# Designing a minibinder for a DUF551 protein

The target is a DUF551 domain-containing protein from Enterobacterales. Its site combines strands rich in valine and aromatic residues with loops bearing several acidic side chains.

Target sequence: MTKTLNLELQPSSVKPGTEEYPRQYIIVNRFDYYNVVVGAFDSDGKFLYFQGWDNGDYTTFRPGDYAYWAVLPAKKPE

Starting binder, 89 residues: SREEEIEREGEKFLKLAIEEAKKEGVKLPSDKKLKKMLVHVVQHILNYKDIHGKPYSEEDLRPLLEFSFGDNPRAEKIMFRLFKDFIKQ

The binder meets this site mainly through helices 2 and 3. All structures here are computed, so every effect on binding is a prediction rather than a measurement. Each variant edits the baseline, meaning the best binder so far.

## 1. E59→K

How is E59→K predicted to bind compared with the baseline?

Result: About as tightly. On helix 3, E59 rests against target P77, while lysine finds no lasting partner, suggesting that this contact matters little. E59 stays.

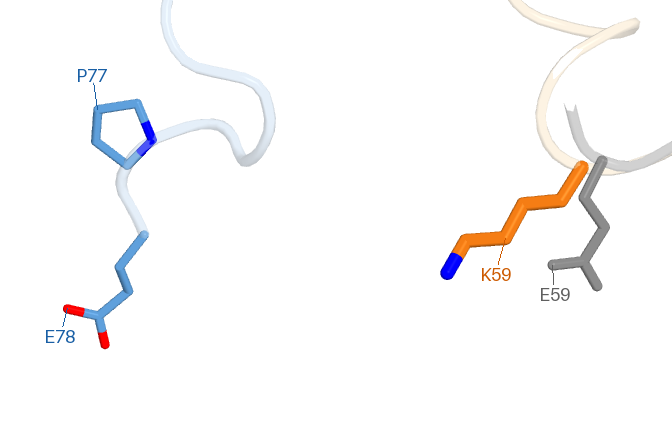
E59→K near target P77 and E78, with the old side chain gray, the new one orange and target residues blue. These views use one predicted model apiece and draw its polar contacts as dashes; the description keeps to bonds found in a majority of the models.

## 2. I51→R

Will I51→R let the modelled binder engage more strongly?

Result: No, less strongly. I51, on helix 2, lies against target T18 and G45. The variant cannot be placed reliably, so a preference for compact, nonpolar chemistry here is only an inference. I51 stays.

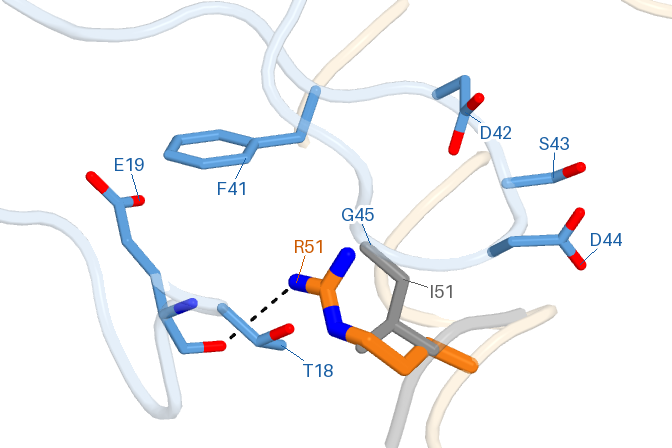
I51→R beside target T18, E19 and F41 through G45.

## 3. H40→L/F67→Y

Is H40→L/F67→Y expected to hold on as well as the baseline?

Result: No, less well. H40 on helix 2 hydrogen-bonds to target Q51, and F67 on helix 3 covers target V36, V37, V38, G52 and Y58. Leucine cannot make that bond, and tyrosine may bury a hydroxyl, but the variant's pose is uncertain and neither edit is isolated. Both are dropped.

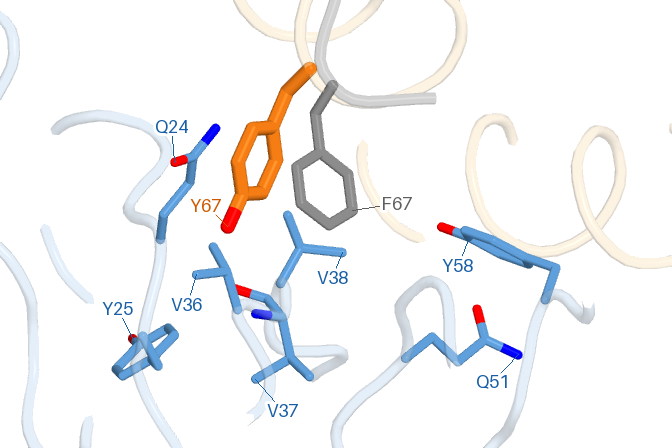
F67→Y, overlaid on the baseline pose, near target V36 through V38 and Y58.

## 4. D60→N

Does predicted binding drop with D60→N?

Result: No, it climbs. This helix 3 position keeps touching target P22 and gains a hydrogen bond to the target E20 backbone. The amide can donate a bond where aspartate cannot, which may outweigh contacts lost by binder H52 and Y56. N60 joins the baseline.

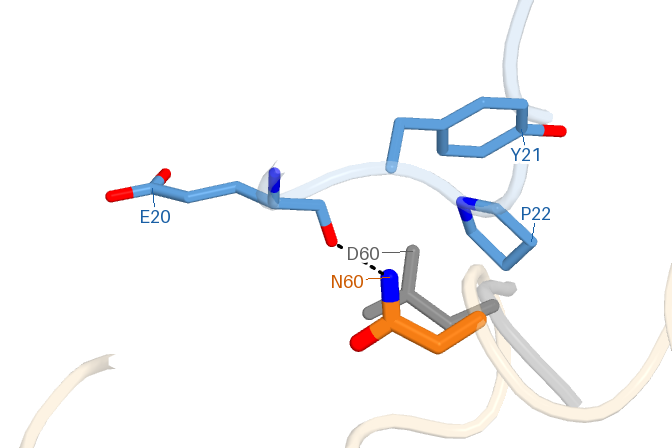
D60→N with target E20, Y21 and P22.

## 5. K54→G

How does K54→G compare with the baseline in computed binding?

Result: It binds more weakly. K54, in a binder loop, forms a salt bridge with target E20. Glycine removes the charge and may loosen the loop, though no dependable pose shows this. K54 stays.

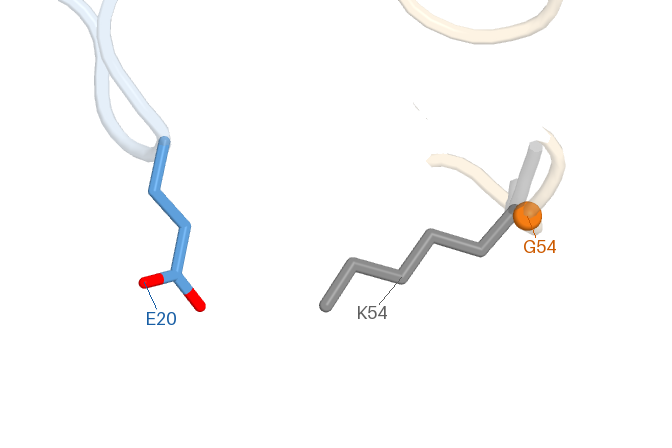
K54→G beside target E20.

## 6. H52→E

Will H52→E make the predicted interaction stronger?

Result: No, far weaker. H52 on helix 2 sits against target E19 and E20. The variant's placement is unresolved, but those two glutamates would plausibly repel a third. H52 stays.

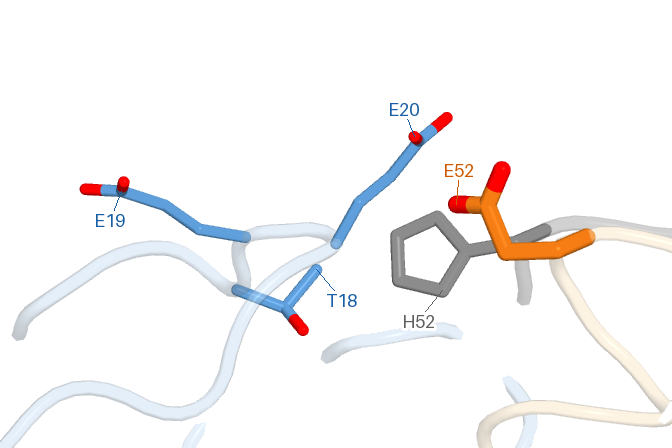
H52→E, overlaid on the baseline pose, with target T18, E19 and E20.

## 7. F67→R

Does the modelled F67→R variant hold on as well as before?

Result: No, far less well. F67 covers the target's run of valines, V36 through V38. Arginine yields no trustworthy pose, and its charge probably suits this nonpolar patch poorly. F67 stays.

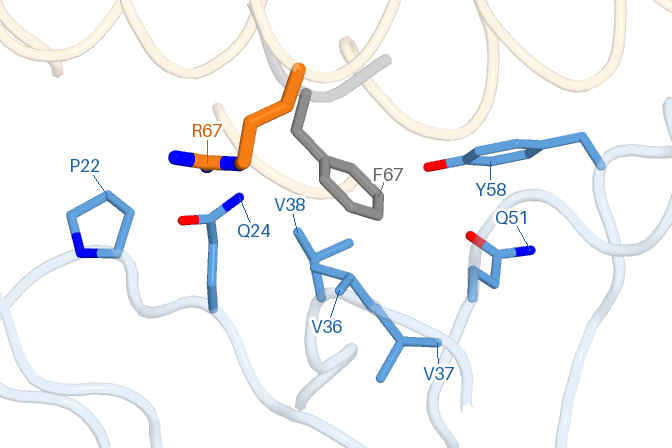
F67→R near target Q24, V36 through V38 and Y58.

## 8. H44→F

Does computed binding fall with H44→F?

Result: No, it holds about steady. On helix 2, H44's hydrogen bond to the target G39 backbone gives way to phenylalanine against target P22. Binder L64 also reaches that proline, while binder H40, Y48 and N60 lose hydrogen bonds. Gains and losses may cancel, and H44 stays.

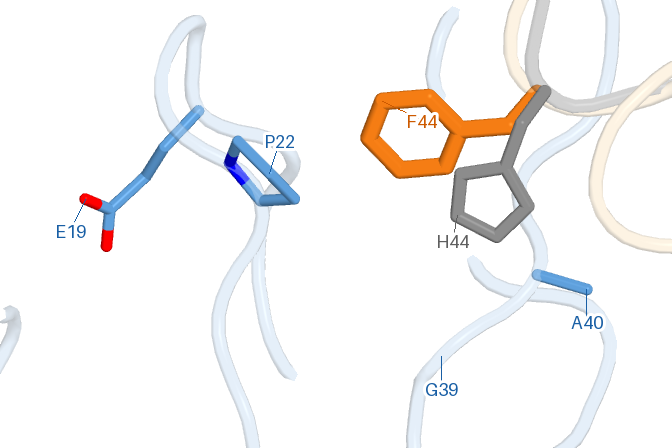
H44→F with target E19, P22, G39 and A40.

## 9. P63→E/S68→M

How is P63→E/S68→M expected to bind relative to the baseline?

Result: Far more tightly. On helix 3, E63 keeps proline's contact with target Y21 and adds a hydrogen bond to it. Where S68 only grazes target W53 and Y58, M68 settles against the tyrosine and hydrogen-bonds to the tryptophan through its own backbone. Either edit could drive the gain, which comes despite binder N60 losing its hydrogen bond. Both join the baseline.

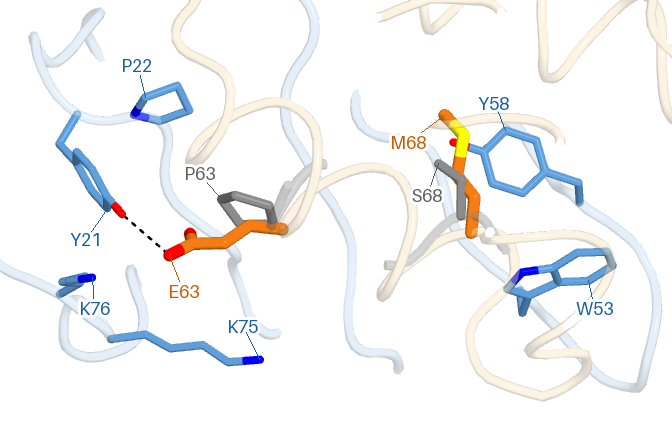
P63→E/S68→M with target Y21, P22, W53 and Y58.

## 10. H44→D/L64→W

Will H44→D/L64→W let the modelled binder engage more strongly?

Result: No, less strongly. H44 now only brushes target V38 and G39, and aspartate makes no stable contact. On helix 3, tryptophan meets target V38 as L64 does. Binder H40 and Y48 gain contacts, so the contacts do not explain the decline. Neither edit is kept.

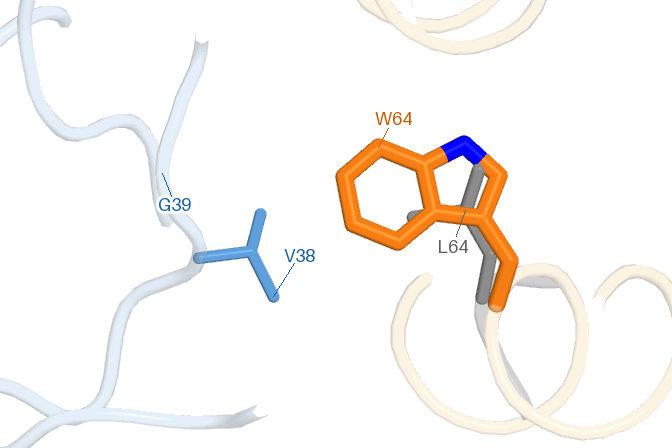
L64→W beside target V38 and G39.

## 11. H40→A

Is H40→A predicted to hold on as well as before?

Result: Yes, and far better. H40 hydrogen-bonds to target Q51 and Y58, whereas alanine scarcely reaches the glutamine. Meanwhile, binder K36 gains a hydrogen bond to target T60, and binder Y48 and F67 gain contacts with target E20 and Y58, respectively. A smaller side chain may let the surrounding interface seat better. A40 joins the baseline.

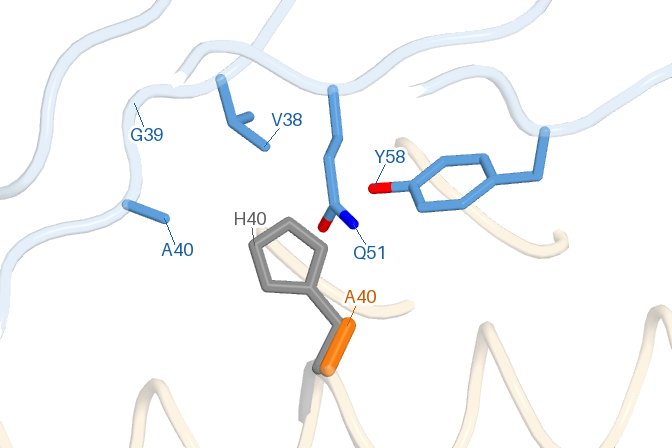
H40→A with target V38, Q51 and Y58.

## 12. A40→M/N47→Y

Does predicted binding drop with A40→M/N47→Y?

Result: Yes, sharply. Methionine fills out position 40, touching target V38, A40 and Q51. Further along helix 2, tyrosine keeps N47's neighbors but loses its hydrogen bond to the target F41 backbone. Binder K36 and Q43 lose bonds too. Bulk at either position may shift the helix, and neither edit is kept.

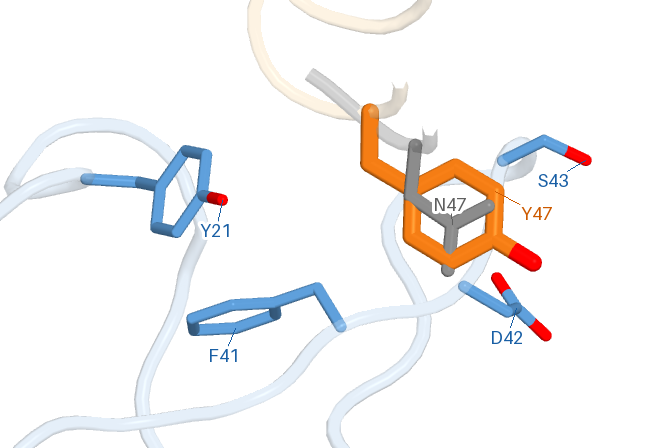
N47→Y with target Y21, F41, D42 and S43.

## 13. K33→Q

How does modelled binding with K33→Q compare with the baseline?

Result: It is much the same. K33 on helix 2 touches target W53, bonds to the target G56 backbone and forms a salt bridge with target D57. Glutamine only skims them, so these interactions appear dispensable. K33 stays.

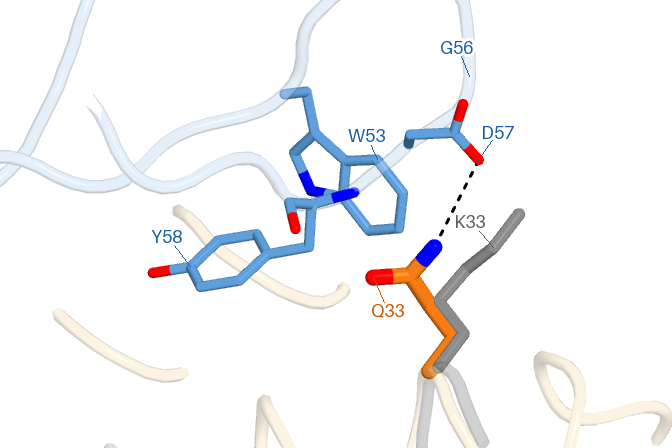
K33→Q near target W53, G56, D57 and Y58.

## 14. K36→R

Is K36→R expected to engage the target more strongly?

Result: No, about as strongly. On helix 2, arginine preserves lysine's charge and its hydrogen bond to the target Y58 backbone. Losing the bond to target T60 seems to cost little. K36 stays.

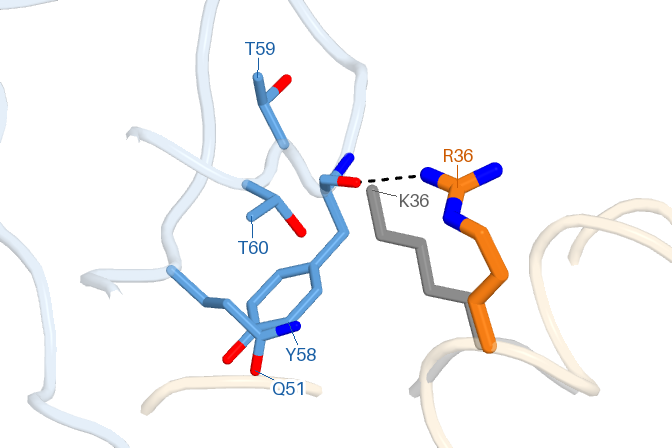
K36→R beside target Q51 and Y58 through T60.

## 15. M37→E

Does M37→E hold on as well as before in the prediction?

Result: No, far less well. M37 on helix 2 nestles against target W53 and Y58. No reliable pose emerges with glutamate, whose charge is probably a poor match for these aromatic rings. M37 stays.

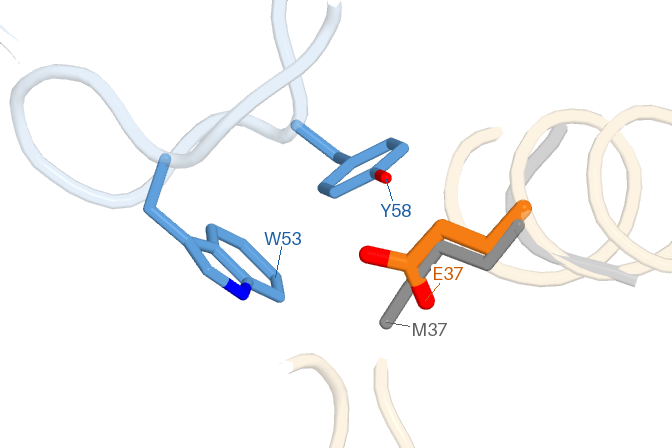
M37→E, overlaid on the baseline pose, with target W53 and Y58.

## 16. D50→N/I51→K

Does computed binding fall with D50→N/I51→K?

Result: Yes, steeply. On helix 2, N50 keeps aspartate's contact with target S43 and adds a bond to its backbone. K51 retains target T18 but gives up isoleucine's contacts with target S43 and G45, and binder K36 loses its hydrogen bonds. The I51→R result casts suspicion on lysine, though neither edit is isolated. Both are dropped.

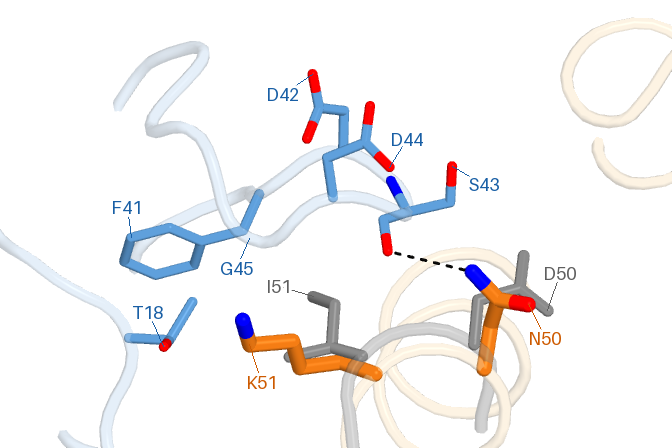
D50→N/I51→K with target T18 and F41 through G45.

## The best design

The best design carries H40→A/D60→N/P63→E/S68→M and is predicted to bind far better than the start, with a confidently modelled interface.

Final sequence: SREEEIEREGEKFLKLAIEEAKKEGVKLPSDKKLKKMLVAVVQHILNYKDIHGKPYSEENLRELLEFMFGDNPRAEKIMFRLFKDFIKQ

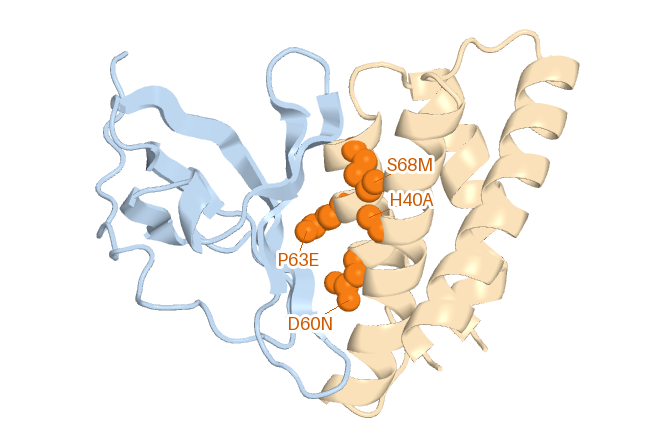
The final complex, with the target pale blue, the binder pale orange and side chains that differ from the start as orange spheres.

## What this target wants

Over the target's strands, the predictions favor nonpolar binder side chains: F67 on the valines and M37 against target W53 and Y58. They also favor a small residue at binder position 40, even at the cost of hydrogen bonds. Binder E63 and M68, which meet target Y21 and Y58, are supported as a pair.

Along the target's loops, they favor a binder with nonpolar I51, neutral N60, histidine at 52 and positive K54 facing target E20. Binder positions 33, 36, 44 and 59 each tolerate a substitution without benefit.

The predictions argue against charge at binder positions 37, 51 and 67, an acid at 52 and glycine at 54. Extra bulk at 40 or 47 also looks risky, although that evidence comes from combined edits.